Designing a minibinder against a plant mitochondrial glycoprotein

The target is a mitochondrial glycoprotein from flowering plants, possibly a single domain of it. The site is a stretch of β-sheet with its neighbouring loops and helices, offering exposed backbone, hydrophobic side chains and several charged groups.

Target sequence: MWRKAIATTARGVGALHHPWRTIAHGHSTAVSPSDAVNSILLRSLKEHYLDVTKMNPPPKINPPSPFTVVQGSLDGNGPALKRTFGDEEITISVMRLANIVPGDGGEDDGADDGDDINQLFLHVDVSKPGQKESLHFLCGLYPDALGIHSVSMRPKADAASSVEDGSSYTGPVFEDLDEKIRDAFHNYIEERGVGDSLFPFLRAWLYVKDHRNLMRWFKSVGTFINENKTAVKDS

Starting binder, 74 residues: RRRRRRFRLSFLRFRRRGSKDPEFYERVIELAEKIAERYPDQRQIIFEFGGVIVLIQRDKKGKYTIFIFEYNLN

Co-folded model of the target and the binder:
């Protein structure tokens, strides 16, 4: 990527001690202070890039049967799975928490260890034909468990206007439900295949996406630092 | 052996990281605040708007928090 064997005019031996460069533009024996800093940074970037390429790729994986990948999730909606169950269509989407308001500033009332980074957020939509509303779950998915945060009945389409109109009751807090009812909702989604068995596939999908993005980023940064603005064009 | 686990959003320490325009989030937050103030007796309100899921969660003291979820984009 940022190779500069060219500095190796007739005396390539010196360049061989620097397997990928040092040579900004033709000065095999003189290095400016900024060229030295750039070379150190490029070496560090290359080392990290090589470390990333040496990371074990996730195993070849398929979604757990009978789930299939939602067409269109490749168009930017992120990982999503679907299946049928009787007359139901079930869609599982991996979500990202984008914003918290007004919890900014962290009056941390949750002294429990809530920093479990090893979890995924799931949205589960259970739809039936001919019904205007569907059953929605917001879940935390862990390697060995699944938790339900909320259950709501709401329209299949964007419905913020119906909430503004005062006709929206989206359900009680899940934790306030009786234990038998909470267990019944857990049984309900487990029967439909929503549980910790999904974690390996969904985590691997996100890992591959993040890995590719990181490699692309390292490559872009290295190209920017090494390139004389007009020397190399990729697009 | 699979386990069921409590999932509480109050333990999360996410920073603001939305992928949409800042004006979009401002509009969503204004809408969510309007709804939360209109229904002070509801401890949970969930709706979708513009491709995000908005969750308003109110504690027993009446203080509410707004959570905005979006798809984990490729």
């Amino acid at each position: 990527m940022w190779r500069k064997a060219i500095a190796t005019t007739a005396r390539g031996v010196g360049a061989l001690h620097h397997p990928w460069r040092t040579i900004a533009h033709g000065h095999s024996t003189a290095v400016s202070p900024s060229d030295a800093v750039n070379s150190i940074l490029l070496r560090s970037l290359k080392e990290h890039y090589l470390d990333v390429t040496k990371m074990n790729p996730p195993p070849k994986i398929n979604p757990p049967s009978p789930f299939t990948v939602v067409q269109g999730s490749l168009d930017g909606n992120g990982p999503a799975l679907k299946r049928t169950f009787g007359d139901e269509e079930i869609t599982i989407s991996v979500m990202r928490l984008a914003n918290i308001v007004p919890g900014d500033g962290g009056e941390d009332d949750g002294a429990d260890d809530g920093d479990d980074i090893n979890q995924l957020f799931l949205h589960v939509d259970v739809s039936k034909p001919g019904q205007k509303e569907s059953l929605h779950f917001l879940c935390g998915l862990y390697p060995d468990a699944l938790g339900i945060h909320s259950v709501s009945m709401r329209p299949k389409a964007d419905a913020a206007s119906s909430v503004e109109d005062g006709s929206s009751y989206t359900g009680p807090v899940f934790e306030d439900l009786d234990e038998k009812i909470r267990d019944a909702f857990h049984n309900y989604i487990e029967e439909r295949g929503v549980g910790d068995s999904l974690f390996p596939f969904l985590r691997a999908w996100l890992y591959v996406k993040d890995h590719r993005n990181l490699m692309r980023w390292f490559k872009s940064v290295g190209t920017f630092i090494n390139e004389n603005k007009t020397a190399v064009k990729d697009s | 052996r699979r386990r069921r686990r409590r999932f509480r959003l109050s333990f999360l320490r996410f920073r603001r990281r939305g992928s949409k325009d800042p004006e979009f989030y401002e509009r969503v937050i204004e809408l969510a605040e309007k709804i939360a103030e209109r229904y002070p007796d509801q401890r949970q309100i969930i709706f979708e708007f513009g491709g995000v899921i908005v969750l308003i969660q109110r504690d027993k003291k009446g203080k509410y928090t707004i959570f905005i979820f979006e798809y984990n984009l490729n």

Binder strand 4 pairs with the target backbone from Arg96 to Val101, while strand 1 hydrogen-bonds to target Leu146. All structures and binding effects here are computed, and none has been measured. Each round mutates the best design so far and is compared with it.

Round 1. F7L/Q44L/F49Y is predicted to destabilize the complex severely and is discarded. The variant has no reliable placement, so only the old contacts offer clues. Binder Phe7, in a loop, lies against target Phe121, Cys139, Gly140, Gly147 and His149, a surface that leucine may cover poorly. Gln44 in strand 2 hydrogen-bonds to the backbone of target Pro172, which a leucine side chain cannot do. Binder Phe49 is peripheral.

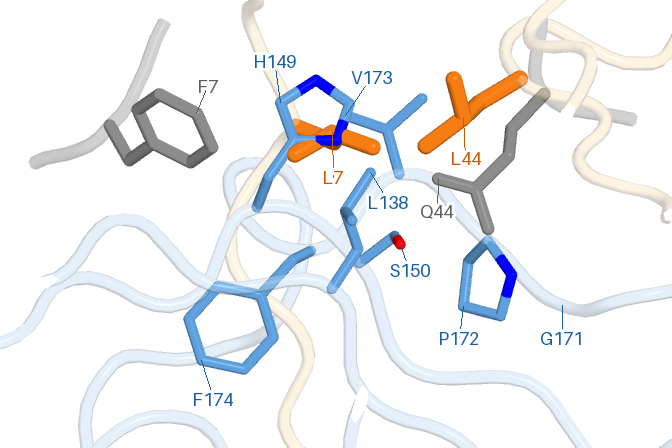
F7L and Q44L near target His149, Pro172 and Val173, with old side chains gray, new ones orange and target residues blue. Each close-up shows one of several predicted models, with close polar atoms joined by dashes; some don't hold up in repeat predictions, and the text doesn't count them.

Round 2. R3Q/R4Y/L55Y leaves predicted affinity about level and is not kept. In strand 1, Tyr4 gives up arginine's salt bridges to target Asp183 and Glu190 but still reaches His186 and Asn187, while Gln3 loses the backbone bond to target Leu146. Tyr55 in strand 3 adds target Leu138 to its His149 contact. Either the lost bonds matter little or the added packing offsets them.

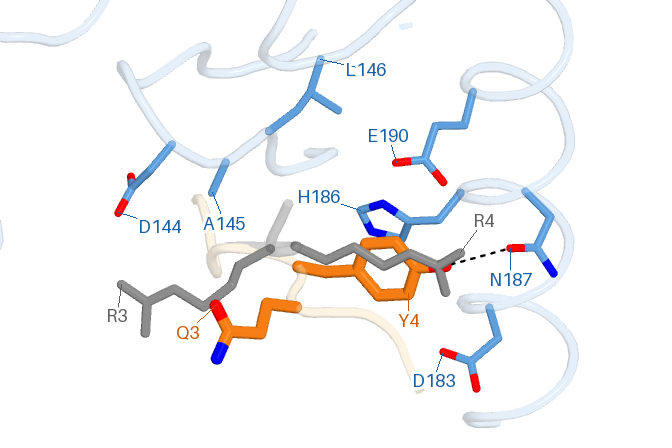
R4Y and R3Q with target Leu146, Asp183, His186, Asn187 and Glu190.

Round 3. R8L/F11L/F14Y is predicted to be harmless, though not worth retaining. In this binder loop, Leu8 forfeits the salt bridge to target Glu175, and Tyr14 keeps target Ile100 but leaves Leu97. Position 11 has no lasting contact either way. The Glu175 bridge looks dispensable, perhaps because water competes well for exposed charges.

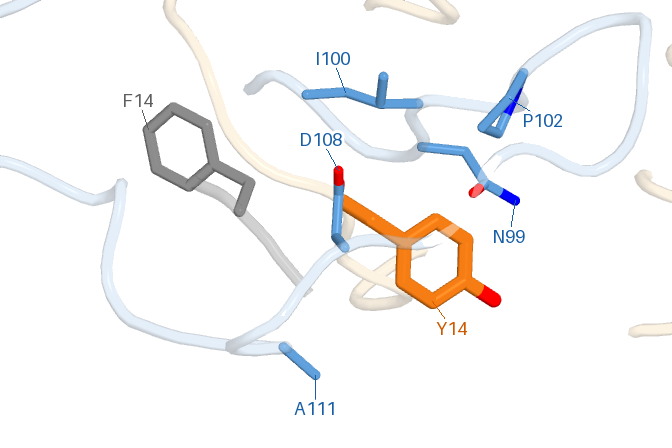
F14Y beside target Asn99, Ile100 and Pro102.

Round 4. Y25L/F47V/Q57F/F67M brings no clear predicted change and is set aside. Binder Phe57 loses glutamine's hydrogen bond to target His149, and the shorter Val47 withdraws from target Ala160 and Val163. Meanwhile, Leu25 in the binder helix meets target Ala98, and Met67 in strand 4 keeps target Ile100 while trading Leu97 for His149. A flexible hydrophobic side chain apparently can replace that ring.

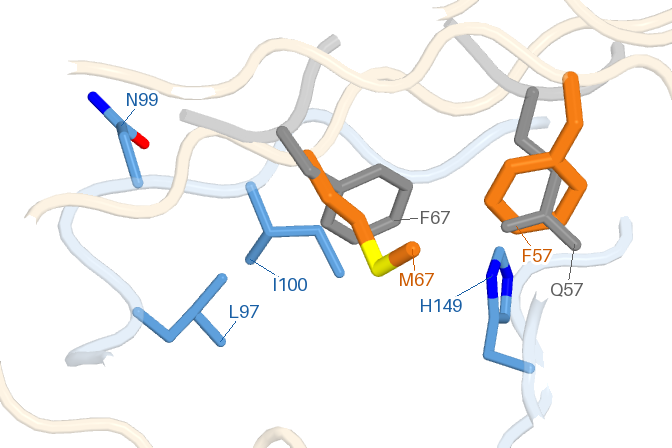
F67M and Q57F with target Leu97, Ile100 and His149.

Round 5. With Y39R/I66E/L73I, predicted affinity falls sharply, so the mutations are dropped. The binder settles in a different pose, where Arg39 pairs with target Asp176 instead of bonding to the Gly166 backbone as tyrosine does. Glu66 loses isoleucine's backbone pairing and packing with target Val101, and binder position 73 stays marginal. A charge beside that valine could plausibly unseat strand 4.

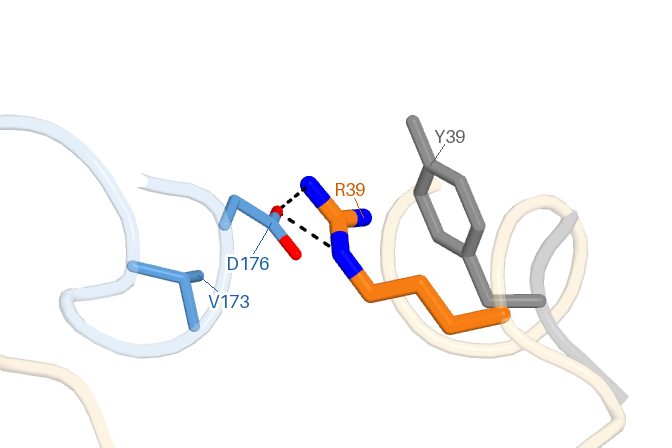
Y39R near target Val173 and Asp176.

Round 6. R8H/R15A/E48G gives a large predicted loss and goes no further. Gly48 removes strand 2's salt bridge and packing with target Arg154, and glycine also tends to weaken a strand. Binder Ala15 gains contact with target Leu97, Asn99 and Ile100. His8 lets go of the bridge to target Glu175, but round 3 tolerates that, making position 48 the likelier cause.

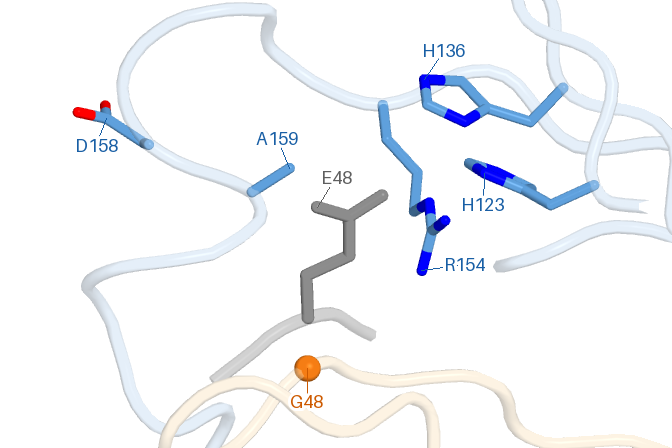
E48G with target His123, Arg154 and Asp158.

Round 7. R3K/K34H/N72Q/L73A is predicted to be neutral and is not adopted. Near the binder's C-terminus, Gln72 extends beyond target Arg96 to Val94 and Met95 and forms backbone bonds with Gly78 and Val94. Binder Ala73 reaches target Asn77 and Lys209, His34 meets target Glu164, and Lys3 preserves the bond to target Leu146. These extra contacts bring no evident benefit.

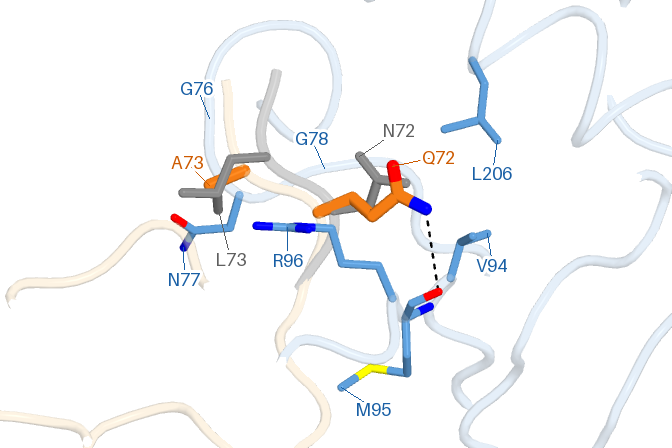
N72Q and L73A among target Asn77, Gly78, Val94, Met95 and Arg96.

Round 8. Q42H/F67Y/F69E/E70F is predicted to be very harmful and is rejected. No dependable pose emerges. In strand 4, Phe69 normally rests on target Met95, Leu97 and Phe121, where burying a glutamate should be costly. The variant also brings a hydroxyl to position 67, near target Leu97 and Ile100, and removes binder Glu70's salt bridge to target Arg96. Binder Gln42 has little contact to lose.

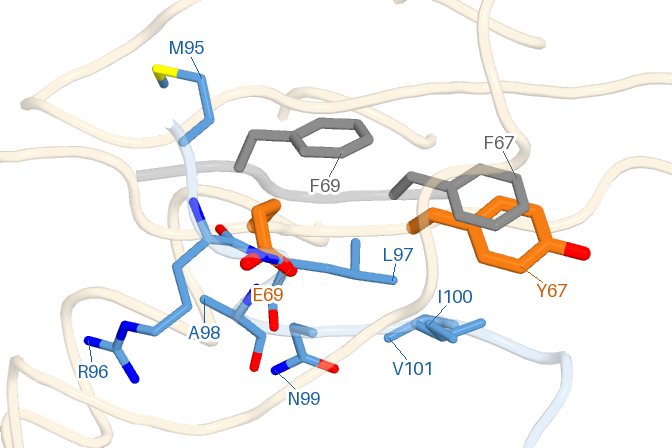
F69E and F67Y along target Met95 to Val101.

Round 9. Predicted affinity falls with L12M/R17V/I68V, which is left behind. Binder Val17 loses arginine's backbone bonds to target Arg96 and Ala98. Val68 in strand 4 retains isoleucine's contacts with target Ala98 and Asn99, and position 12 stays clear of the target. A loosened loop or poorer packing from the smaller residue 68 could be responsible.

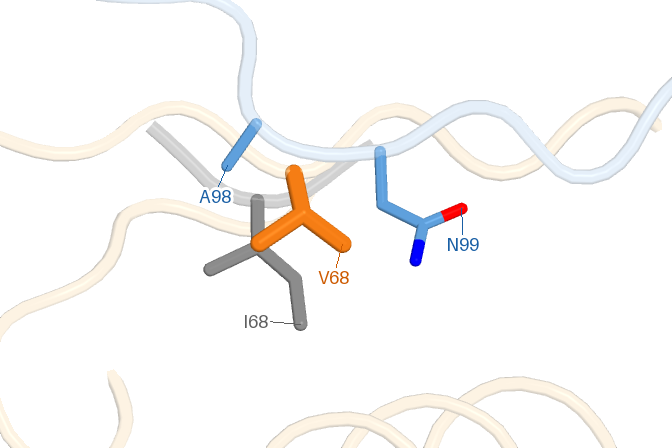
I68V next to target Ala98 and Asn99.

Round 10. F7L/R13Y/E48D/I66F produces a steep predicted loss and is abandoned. The binder cannot be placed with confidence. Its Phe7 ring is again removed, Asp48 has less reach toward target Arg154, and Phe66 adds bulk beside target Val101. Binder Arg13 has no stable contact to give up. Positions 7, 48 and 66 all feature in earlier losses, so blame cannot be assigned.

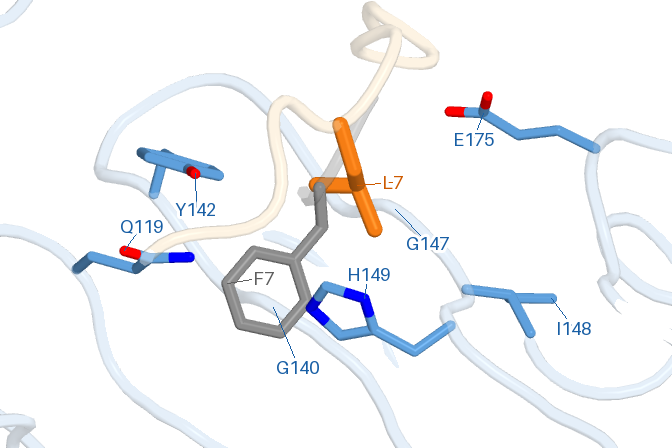
F7L with target Gly140, Tyr142, Gly147 and His149.

Round 11. R8Q/R17I/I35K is predicted to be harmless but is not carried forward. All three new side chains sit free of the target, giving up the bridge to target Glu175, the backbone bonds to Arg96 and Ala98, and the binder helix's packing against Val163 and Glu164, respectively. Losing Arg17's bonds therefore seems insufficient to explain round 9.

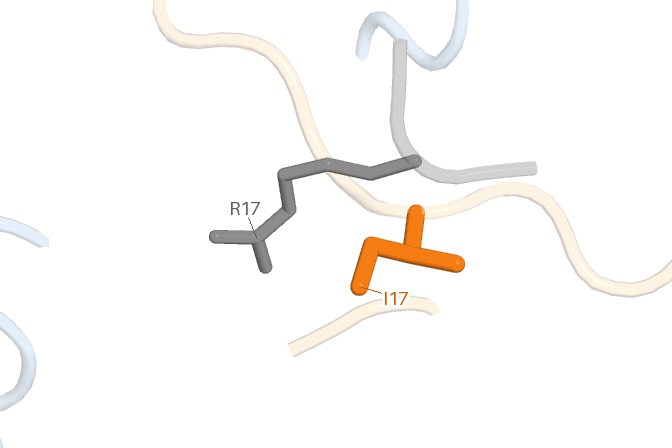
R17I, with no target residue close enough to be drawn.

Round 12. R5V/Q44M/I53R/E70I is predicted to destabilize the complex greatly and is discarded. The modelled pose is too uncertain to interpret. Arg53 introduces a long, charged side chain where isoleucine in strand 3 nestles against target Met95 and His123, probably a poor match. The other mutations remove side chains that engage target Tyr142, Pro172 and Arg96, respectively, and may contribute.

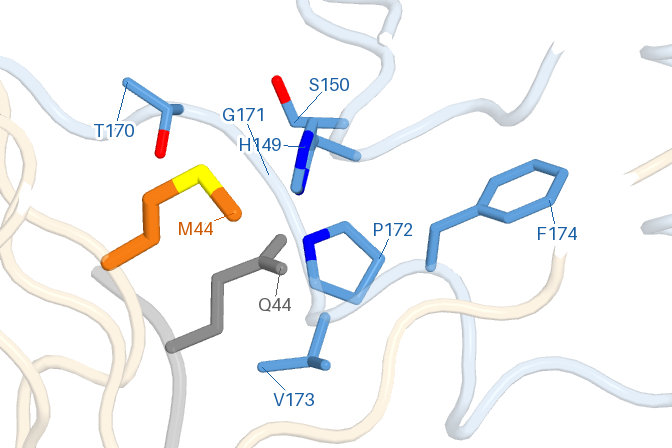
Q44M near target Thr170, Pro172 and Val173.

Round 13. For F47L/T65Y/F69Q the predicted loss is large, and nothing is kept. No convincing pose is found. Binder Phe47 normally contacts target Ala160 and Val163, though valine is tolerated there, and Thr65 touches target Pro102. As in round 8, a smaller polar residue replaces binder Phe69, suggesting that the hydrophobic patch around target Met95, Leu97 and Phe121 needs the ring.

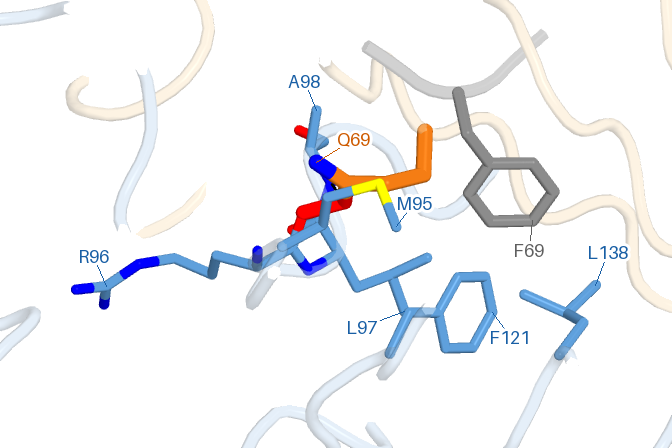
F69Q facing target Met95, Leu97 and Phe121.

Round 14. R1M/E33R/F47Y/N72F is predicted to stabilize the complex and becomes the best design so far. Where asparagine contacts target Arg96, binder Phe72 also covers Val94, Met95 and Leu206 and bonds through its backbone to Gly78. Arg33 reaches from the binder helix to the backbone of target Pro102 and Gly103, Tyr47 adds target Ala159, and Met1 stays free. Gln72 makes similar contacts in round 7, without Leu206 and without a gain, so hydrophobic burial may matter, although no mutation is isolated.

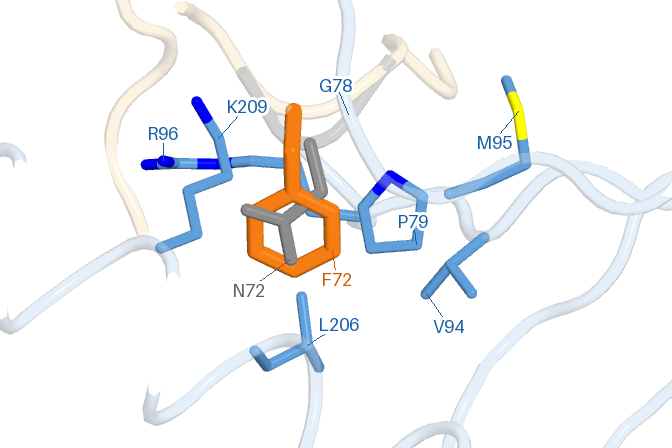
N72F among target Gly78, Val94, Met95, Arg96 and Leu206.

Round 15. I46H/L55N/F69Y/E70I makes little predicted difference and is passed over. Binder Tyr69 preserves the ring's packing, extends it to target Leu138 and hydrogen-bonds to His149, supporting an aromatic requirement. Ile70 loses the salt bridge to target Arg96 but keeps the backbone pairing, so that charge appears optional. Binder His46 adds target Leu138 and Ser152, while Asn55 trades target His149 for Leu138 and a bond to Ser150.

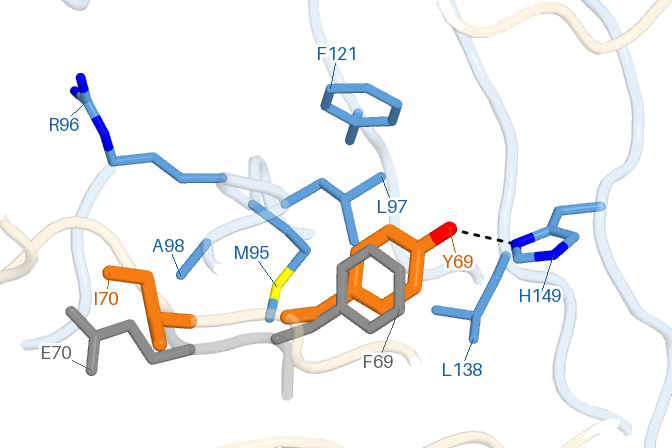
F69Y and E70I with target Met95, Arg96, Phe121, Leu138 and His149.

Round 16. R5N/R8H/I53Q is predicted to be harmful and is dropped. Binder Asn5 loses arginine's packing on target Tyr142 and Ala145, its bridge to Asp144 and its backbone bond to Leu146. His8 releases target Glu175. Gln53 hydrogen-bonds to target His123 and Arg154 but leaves Leu138. A disturbed strand 1 and a polar group on hydrophobic surface are both plausible causes.

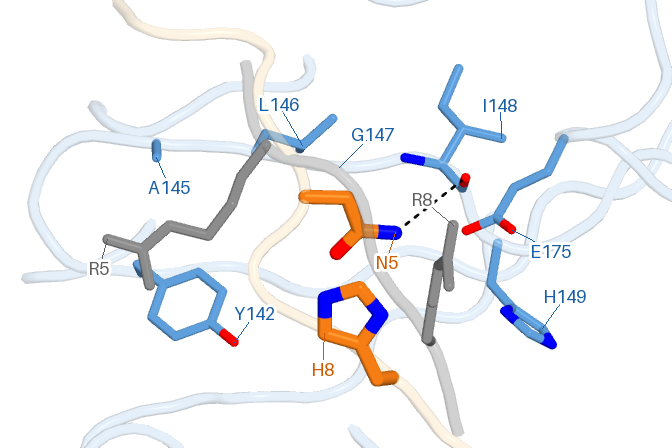
R5N and R8H with target Tyr142, Ala145, Leu146 and Glu175.

Round 17. I53T/Y64S/Y71E lowers predicted affinity and is not retained. The small Thr53 surrenders most of isoleucine's contact with target Met95, His123 and Leu138. Binder Ser64 keeps its backbone bond to target Gly103 but loses the packing. Glu71 stays against target Ser93 and Met95 and bonds to Gly78, yet puts a charge where a ring lay. Reduced hydrophobic coverage probably accounts for the loss.

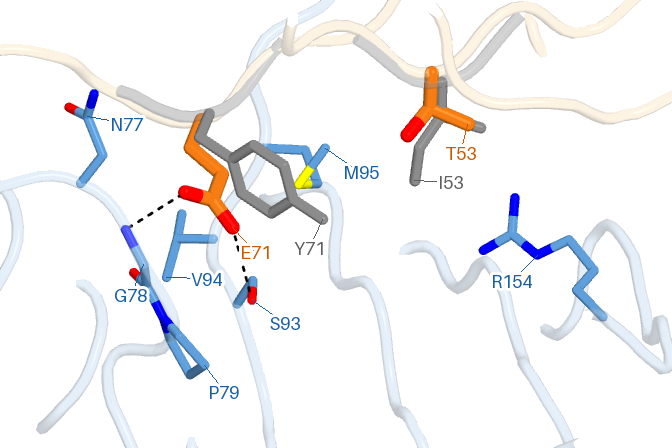
Y71E and I53T with target Gly78, Ser93, Met95 and Arg154.

Round 18. R2K/K20L/R38E is predicted to be helpful and is carried forward. None of the new side chains makes lasting target contact, and Glu38 even loses the bond to the target Glu164 backbone. Elsewhere, binder Phe14 and Arg16 gain target Val101, and Arg15 bonds to the backbone of target Leu97. The loop may be settling differently, but the mutated residues' own contacts do not explain the gain.

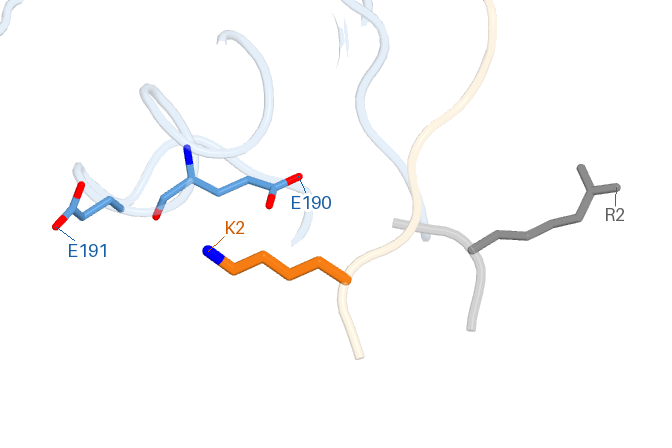
R2K near target Glu190 and Glu191.

The best design overall is that of round 18, carrying R1M/R2K/K20L/E33R/R38E/F47Y/N72F. It has a confidently modelled interface and a large predicted gain over the start.

Final binder: MKRRRRFRLSFLRFRRRGSLDPEFYERVIELARKIAEEYPDQRQIIYEFGGVIVLIQRDKKGKYTIFIFEYFLN

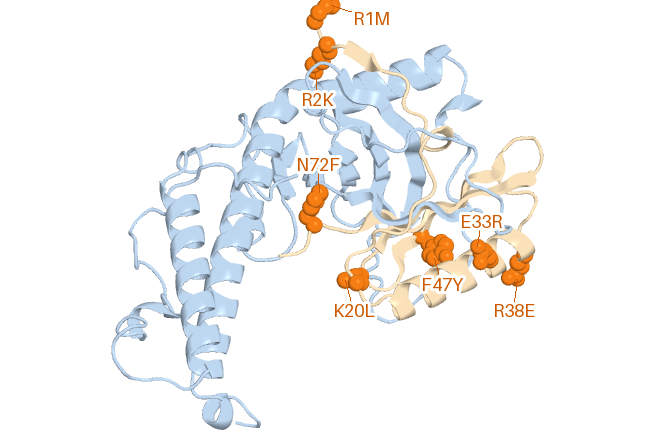
The final complex, target pale blue and binder pale orange, with side chains that differ from the start as orange spheres.

The predictions favor a binder that pairs its backbone with the target's Arg96 to Val101 edge and with Leu146, and covers the hydrophobic sheet between them. On the binder, that means phenylalanine or tyrosine at 69, phenylalanine at 7, and isoleucine at 53 and 66. Phe72, reaching target Leu206, and Arg33, reaching the target backbone, belong to a favored combination. Binder Arg5, Gln44 and Glu48 are worth preserving, since every variant replacing them shows a predicted loss. All these preferences are inferred from grouped mutations.

The salt bridges from binder positions 4, 8 and 70 look negotiable, and added contacts do not reliably raise predicted affinity. The main things to avoid are charged or small polar side chains at binder positions 53, 66 and 69, loss of the ring at 7, and shortening Glu48 away from target Arg154.